# A minibinder at the tyrosine loop of a SocA-like antitoxin

A tyrosine flanked by a tryptophan and a lysine sits in a loop of the target, a bacterial antitoxin SocA-like Panacea domain-containing protein. Two helices of a 79-residue minibinder meet at this ring and run on across the neighbouring surface. The structures and effects described here are computed rather than measured, and real binding may differ.

Target sequence: MANKFLLPVYKKVFGESFSYGRFEDRLKMQKMVYLLQEEGVNIGHYGFDWYKHGPYSQVLLDDMYMENGTACMGLNYTPEAEQRIERLKEIFSDADAKEKYGVKNWTECLASIHFLRMKEMGSNASEEEILQVLTDRKPHLNDDALNRKAYRLIENLAM

Starting binder sequence: DETIRLTHALRRALLIAYEELKAKYGKDSPRTKALKDKIEDLMEEIDKATDANDLKYAKKLEKKINKVTRKVSRGEFKN

This is the structural model for those sequences.
């Protein structure tokens, strides 16, 4: 079933129009939807598994394909959803992360840390253990200071 | 446009094959893990074909992917 929230929320978060033809956009959409869904925003009910670029949902990819090129409609959001979307927009807009990782890698970093902490390794895994697994699997995410910042941001999102 | 359609269909075919192996052998079986590794490599190639709008490359990937999915449906994937 089509998902009318994908394109407008993507534009709200990233400030640009989604294009299915761009890998960067497909990856950013996956990570955005994963994090919003985990925060309780009613954007969809996608199941995510770990793939090469972290959390990934094939059903979400199908919905991206179906929605590609549709008009970006205005939507009504609850105050809670709006607040969480704006928070994520601010997190994704981090200037140091954009410079060092770019937005695509930054969203991958954030979503990957969330998945490792909440879905794979559990609440008993330390920050050091989680970040070690992150860098072992993703050598391109090798900025320790940014990874620790991402961990703190993800830790706070769980609220 | 035609590249986008084909590459989307190829991604879907790979993941359907993966779901079949998971259902039959479990997520942790050597066969299922081997297919997942191959899918991750093929998905990288598919994404490159999509971004480049390279239909010729996408069609080469289709042949490779059809071989993989056929082996899975026949119970012959052991890579």
């Amino acid at each position: 079933m089509a998902n009318k929230f994908l394109l407008p929320v993507y534009k709200k978060v990233f400030g640009e129009s989604f294009s299915y033809g761009r890998f960067e956009d497909r990856l950013k959409m996956q990570k955005m939807v994963y994090l919003l869904q985990e925060e309780g925003v009613n954007i969809g009910h996608y199941g995510f598994d770990w793939y090469k670029h972290g959390p990934y949902s094939q059903v979400l990819l199908d919905d991206m394909y179906m929605e590609n090129g549709t008009a970006c409609m205005g939507l009504n959001y609850t105050p809670e959803a709006e607040q969480r979307i704006e928070r994520l927009k601010e997190i994704f807009s981090d200037a140091d992360a954009k410079e060092k990782y770019g937005v695509k890698n930054w969203t991958e970093c954030l979503a990957s840390i969330h998945f490792l902490r909440m879905k794979e390794m559990g609440s008993n895994a330390s920050e050091e253990e989680i970040l070690q697994v992150l860098t072992d699997r993703k050598p391109h995410l090798n900025d320790d200071a940014l990874n620790r910042k991402a961990y703190r941001l993800i830790e706070n999102l769980a609220m | 446009d035609e590249t986008i359609r084909l590459t989307h269909a190829l991604r879907r075919a790979l993941l359907i094959a993966y779901e079949e192996l998971k259902a039959k052998y479990g997520k942790d079986s050597p066969r299922t893990k081997a297919l997942k590794d191959k899918i991750e490599d093929l998905m990288e190639e598919i994404d490159k074909a999509t971004d480049a709008n390279d239909l010729k490359y996408a069609k080469k990937l289709e042949k490779k992917i059809n071989k993989v999915t056929r082996k899975v449906s026949r119970g012959e994937f052991k890579n």

That tyrosine is the target's Y51. Binder helix 1 also lies along the target's Y20, Q58, L61, D62 and Y65, while helix 2 reaches from the target's K52 and H53 to its F23 and R26. Each variant is built on the best design so far, called the working design, and compared with it. Mutations and numbered positions always belong to the binder.

## Helix 2 along the target's loops

The first variant changes I to V at position 39, where the isoleucine has no consistent contact with the target. The mutation is predicted to improve binding. The valine only grazes the target's Y51, so contacts do little to explain the gain. V39 enters the working design.

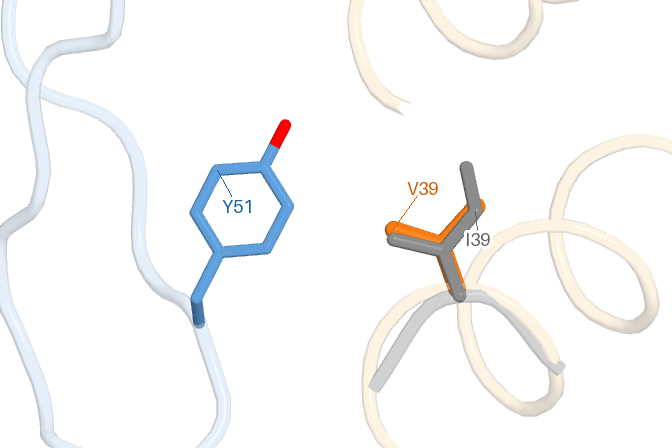
I to V at position 39 near the target's Y51, with the old side chain gray, the new one orange and target residues blue. Throughout, dashed lines are the polar contacts of just the one model drawn; the discussion ignores those that don't recur across predictions.

At position 47, D becomes E. The aspartate rests against the target's F23 and forms a salt bridge with its R26. Predicted affinity falls, and D47 stays. Glutamate keeps both interactions, but the binder's T50 and D51 lose their contacts with R26, and its E40 leaves the target's Y51. The extra methylene probably forces the helix to sit differently, so preserving charge is not enough.

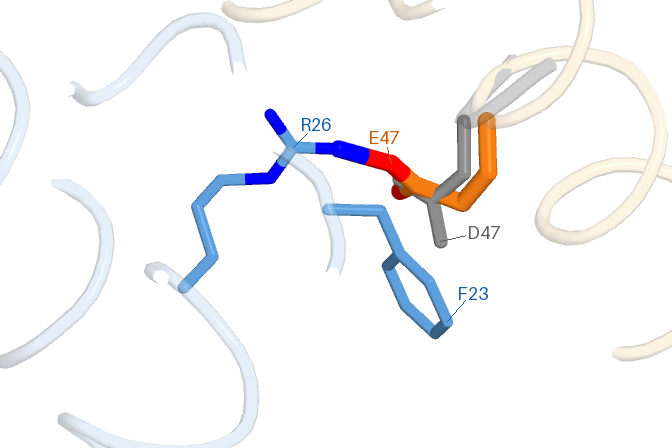
D to E at position 47, with the target's F23 and R26.

Next comes E to K at position 40. The glutamate lies against the target's Y51 and K52 and hydrogen-bonds to the K52 backbone. This is predicted to destabilize the complex severely, and E40 is kept. No reliable bound arrangement emerges. A plausible reason is that lysine cannot accept a hydrogen bond from a backbone NH, and it brings positive charge up to a target lysine.

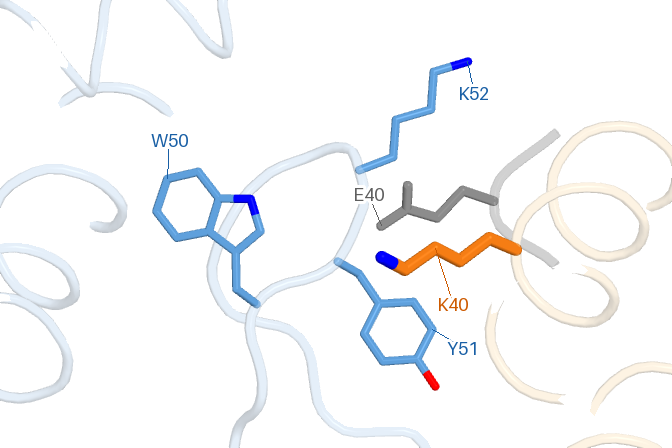
E to K at position 40, with the target's W50, Y51 and K52.

## Helix 1 against Y20, L61 and D62

One variant combines R to Y at position 11 with R to F at position 12. The binder's R11 hydrogen-bonds to the target's Y20 and touches L61, close to the like-charged R26, while R12 forms a salt bridge with the target's D62. Predicted affinity is essentially unchanged, and neither mutation is kept. The new tyrosine rests on L61, and the phenylalanine only brushes Q58 and D62. Relief of repulsion may offset the lost polar bonds, but the paired mutations cannot be judged separately.

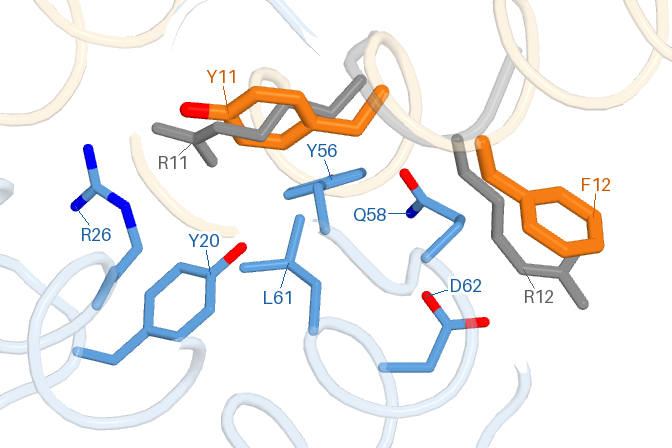
R to Y at position 11 and R to F at position 12, with the target's Y20, R26, Q58, L61 and D62.

Another pairs H to N at position 8 with T to Q at position 50. The histidine nestles among the target's Y20, L61, D62 and Y65, hydrogen-bonding to Y20 and D62, and the threonine touches the target's G21 and R26. Together the mutations are predicted to weaken binding, so both are dropped. Asparagine reaches only Y20, and glutamine trades the threonine's contacts for a hydrogen bond to the Y20 backbone. Thinner coverage at position 8 may be responsible, though either mutation could contribute.

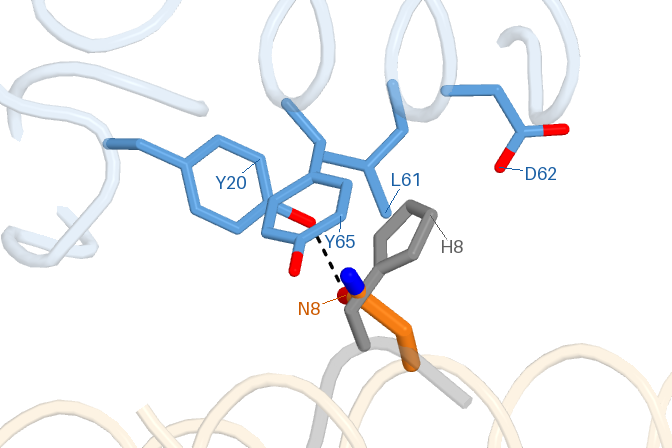
H to N at position 8, with the target's Y20, L61, D62 and Y65.

Position 11 then changes alone, from R to F, replacing the arginine that contacts the target's Y20 and L61 near R26. Predicted affinity rises, and F11 joins the working design. The ring lies on L61 and the binder's M43 gains contact with the target's Y51, although the bond to Y20 and some contacts elsewhere disappear. A neutral, nonpolar group probably suits a spot between a leucine and a positive charge better than arginine does.

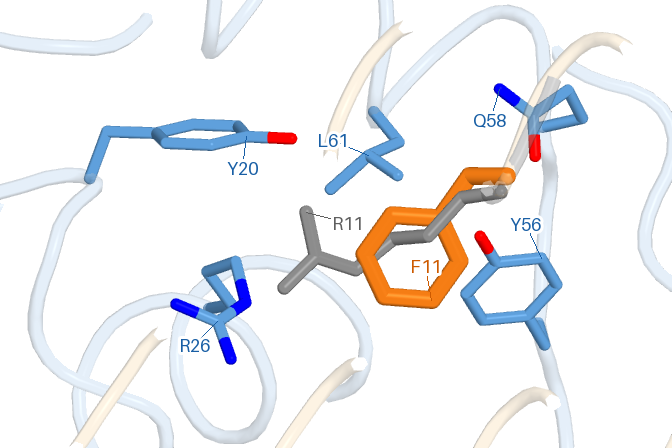
R to F at position 11, with the target's Y20, R26, Y56, Q58 and L61.

## Around the ring of Y51

At position 36, K becomes Y. The lysine runs along the target's Y51 and hydrogen-bonds to the backbone of its W50. The mutation is predicted to impair binding greatly, and K36 stays. Tyrosine makes the same kinds of contact, and the binder's L15 and Y18 even gain some, so contacts do not explain the loss. The lysine's charge or flexibility may matter.

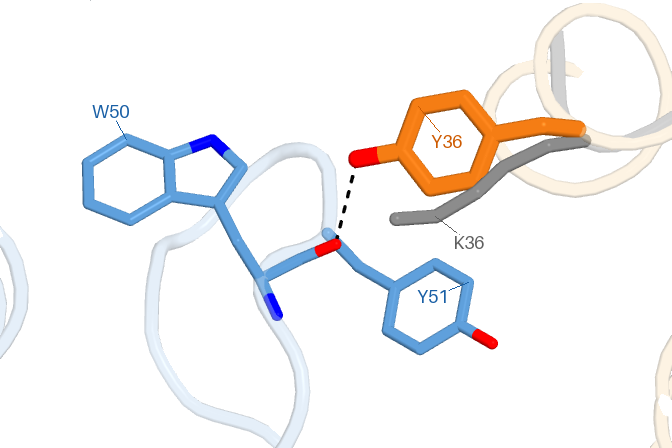
K to Y at position 36, with the target's W50 and Y51.

The next variant carries K to E at position 22 and M to Y at position 43. The lysine forms a salt bridge with the target's D49, and the methionine lies on the target's Y51 and Y56. Predicted affinity decreases sharply, and the pair is discarded. The glutamate finds no lasting partner. The tyrosine keeps both aromatic neighbours and adds a hydrogen bond to the target's Q58, but the binder's E40 loses hold of the target's K52 and its L15 leaves Y51. Charge reversal, crowding by the rigid ring, or both could be the cause.

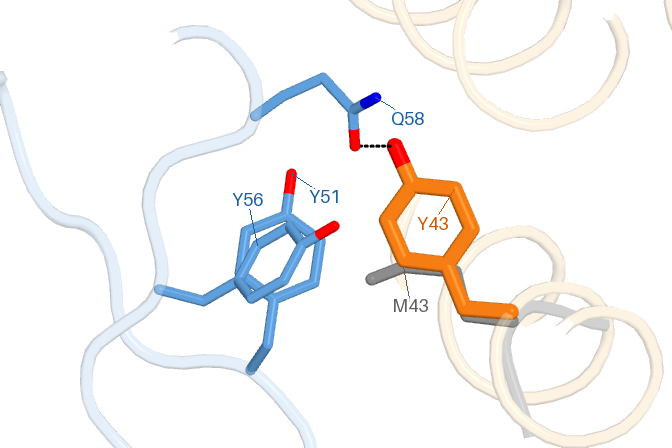
M to Y at position 43, with the target's Y51, Y56 and Q58.

F to M at position 11 comes with Y to R at position 18. The phenylalanine sits on the target's L61, while the binder's tyrosine only skims the target's Y51. This combination is predicted to destabilize the complex substantially and is not kept. Methionine still touches L61 and arginine now lies against Y51, but the binder's K36 and E40 both lose that ring, and K36 loses its bond to the target's W50. The arginine may displace them, although its effect is not isolated.

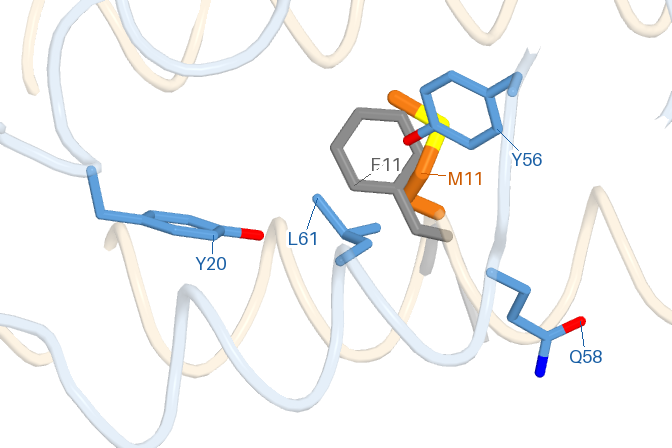
F to M at position 11, with the target's Y20, Y56, Q58 and L61.

## The Y20 and F23 end of the site

Position 8 changes from H to Y, replacing the histidine that touches the target's Y20, L61, D62 and Y65 and hydrogen-bonds to Y20 and D62. Predicted affinity holds about steady, so H8 remains. Tyrosine covers the same residues and keeps the bond to D62, which suggests that the bond to Y20 is dispensable.

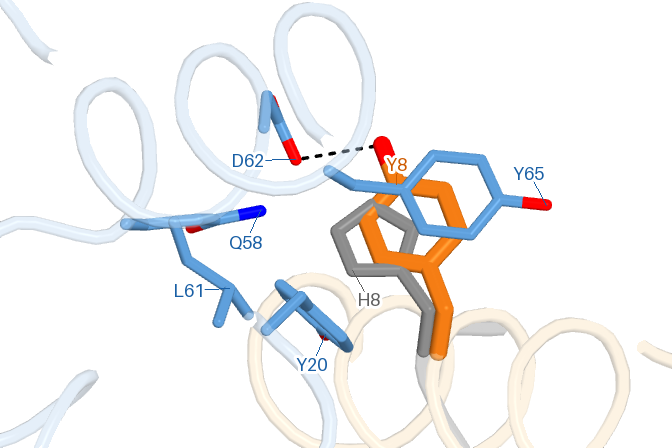
H to Y at position 8, with the target's Y20, Q58, L61, D62 and Y65.

At position 51, D becomes G. The binder's aspartate hydrogen-bonds to the backbone of the target's F23. The mutation is predicted to weaken binding markedly, and D51 is retained. Glycine scarcely reaches the target's G21, and the binder's T50 loses contact with the target's R26. The carboxylate likely anchors this end of helix 2, and glycine also tends to loosen helices.

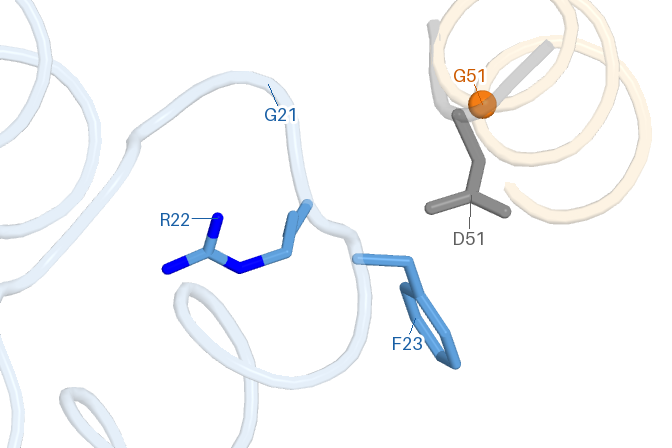
D to G at position 51, with the target's G21, R22 and F23.

A double mutation takes L to M at position 15 and D to F at position 51. The leucine touches the target's Y51 and Q58, and the aspartate holds the F23 backbone. Predicted affinity falls steeply, and both are rejected. The complex has no dependable modelled arrangement. Losing the aspartate could be enough, given the glycine result, so little can be concluded about methionine.

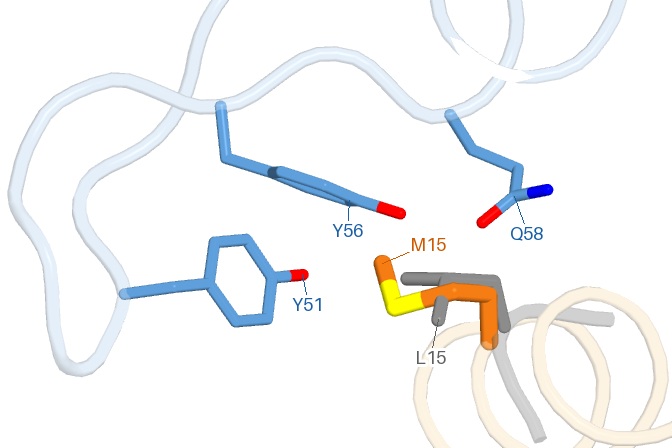
L to M at position 15, with the target's Y51, Y56 and Q58.

## Beside Y51, K52 and H53

Next is E to L at position 44, where the glutamate lies against the target's K52. This is predicted to impair binding, and E44 stays. Leucine touches both K52 and H53, yet it cannot complement the lysine's charge, which probably matters more than the added contact.

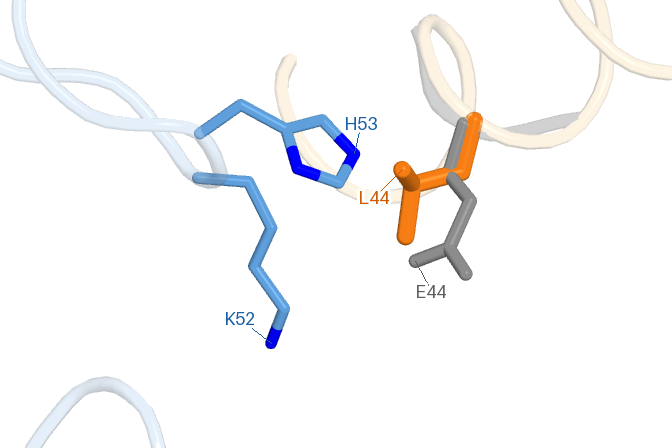
E to L at position 44, with the target's K52 and H53.

At position 40, E becomes R, replacing the glutamate that touches the target's Y51 and K52 and bonds to the K52 backbone. Predicted affinity decreases greatly, leaving the working design as it is. As with lysine, no trustworthy bound structure results, consistent with a need for an acceptor or a negative charge here.

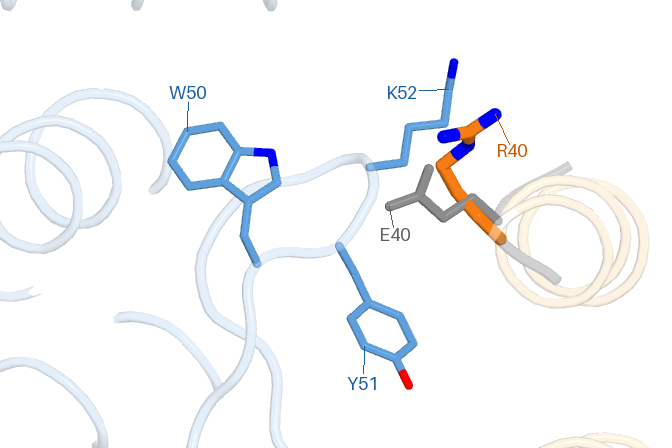
E to R at position 40, with the target's W50, Y51 and K52.

L to Q at position 15 is paired with K to A at position 71. The leucine contacts the target's Y51 and Q58, while the lysine, on helix 3, has no regular target contact. The pair is predicted to strengthen binding greatly, and both enter the working design. Glutamine stays against Q58 and hydrogen-bonds to Y51, whereas alanine remains out of contact. Matching the tyrosine with a polar partner is an appealing explanation, but an indirect contribution from A71 cannot be excluded.

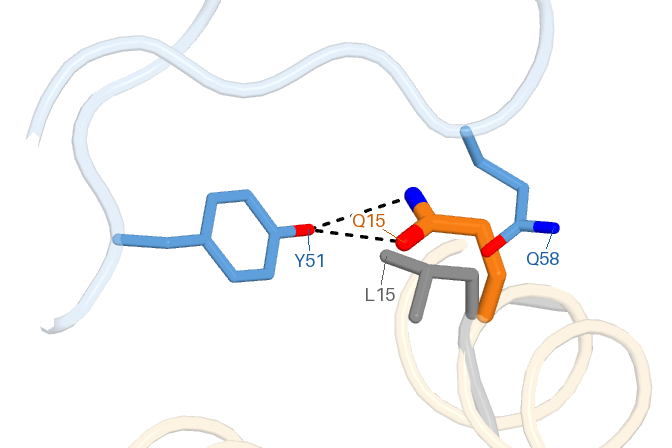
L to Q at position 15, with the target's Y51 and Q58.

## Backbone contacts and the L61 patch

Position 51 now changes from D to K, replacing the aspartate bonded to the target's F23 backbone. The mutation is predicted to destabilize the complex considerably and is dropped. Lysine hardly touches the target's G21, and the binder's T50 again loses the target's R26, though its R12 regains a salt bridge with D62. Like glycine and phenylalanine, lysine has no side-chain acceptor, and its charge probably sits poorly near the target's R22 and R26.

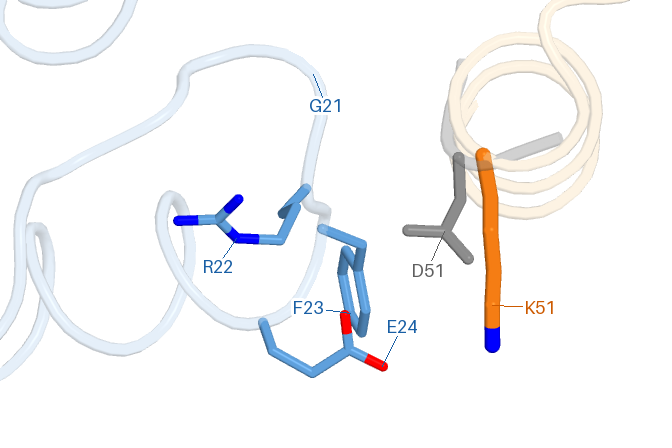
D to K at position 51, with the target's G21, R22, F23 and E24.

I to L at position 4 accompanies H to I at position 8. The isoleucine rests on the target's Y20 and Y65, and the histidine spans Y20, L61, D62 and Y65. Predicted affinity is about the same, and neither mutation is adopted. Leucine keeps the old contacts, while I8 touches L61 and Y65 without hydrogen bonds. Salt bridges from the binder's R12 to the target's D62 and from its D51 to R26 may compensate. Every residue at position 8 in the level variants covers L61 and Y65, which asparagine does not.

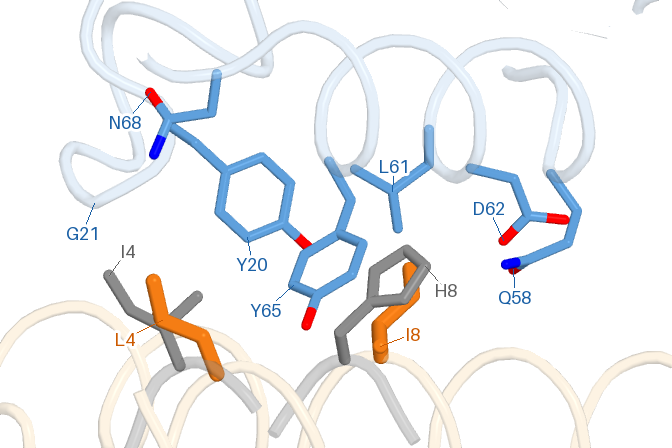
I to L at position 4 and H to I at position 8, with the target's Y20, L61, D62 and Y65.

E to R at position 40 is also tested with Q15 and A71 in place. The glutamate still touches the target's Y51 and K52 and bonds to the K52 backbone. Predicted affinity falls sharply, and E40 stays. This time the arginine is modelled against Y51 and K52, but without the backbone hydrogen bond, again suggesting that contact alone cannot replace the carboxylate.

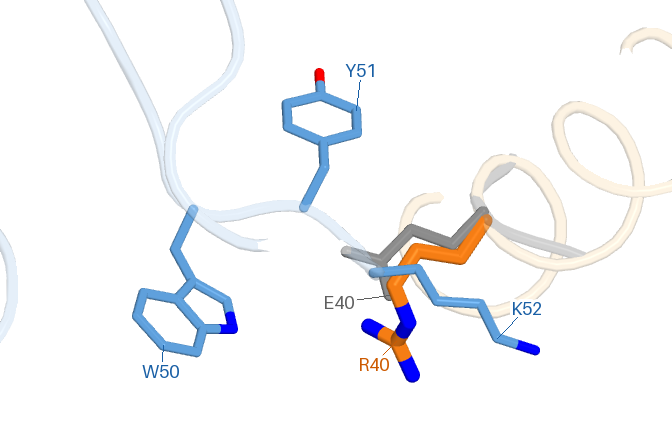
E to R at position 40, with the target's W50, Y51 and K52.

## What the target asks of a binder

The best design overall carries R to F at position 11, L to Q at position 15, I to V at position 39 and K to A at position 71. Its interface is modelled with confidence, and it is predicted to bind far more strongly than the starting design.

Final binder sequence: DETIRLTHALFRALQIAYEELKAKYGKDSPRTKALKDKVEDLMEEIDKATDANDLKYAKKLEKKINKVTRAVSRGEFKN

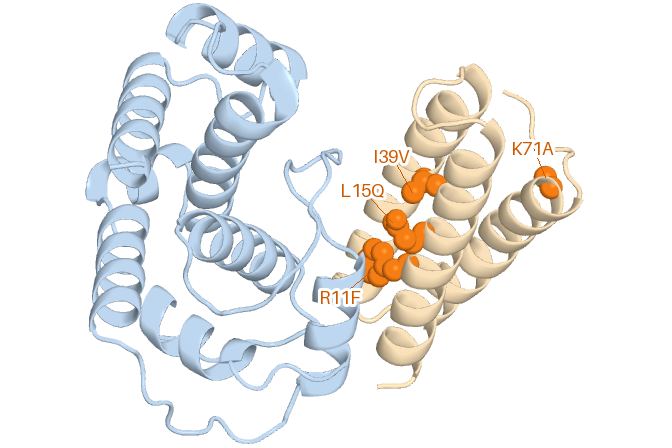
The final complex, with the target pale blue, the binder pale orange and the side chains that differ from the start as orange spheres.

The predictions favor an acidic face on helix 2. The binder's E40 and D51 bond to the target's backbone at K52 and F23, the short D47 pairs with R26, and E44 sits beside K52 and H53. Around the target's Y51, they favor the binder's flexible K36 and M43, the small V39 and a hydrogen-bonding Q15, whose benefit is seen only together with A71. On helix 1, they favor phenylalanine at position 11 against the target's L61, and accept several side chains at position 8 that cover L61 and Y65.

The predictions argue against positive charge at positions 40 and 51, removing the acid at 44 or 51, lengthening it at 47, and tyrosine at 36. Tyrosine at 43 and arginine at 18 are also suspect, though each is tested only alongside another mutation.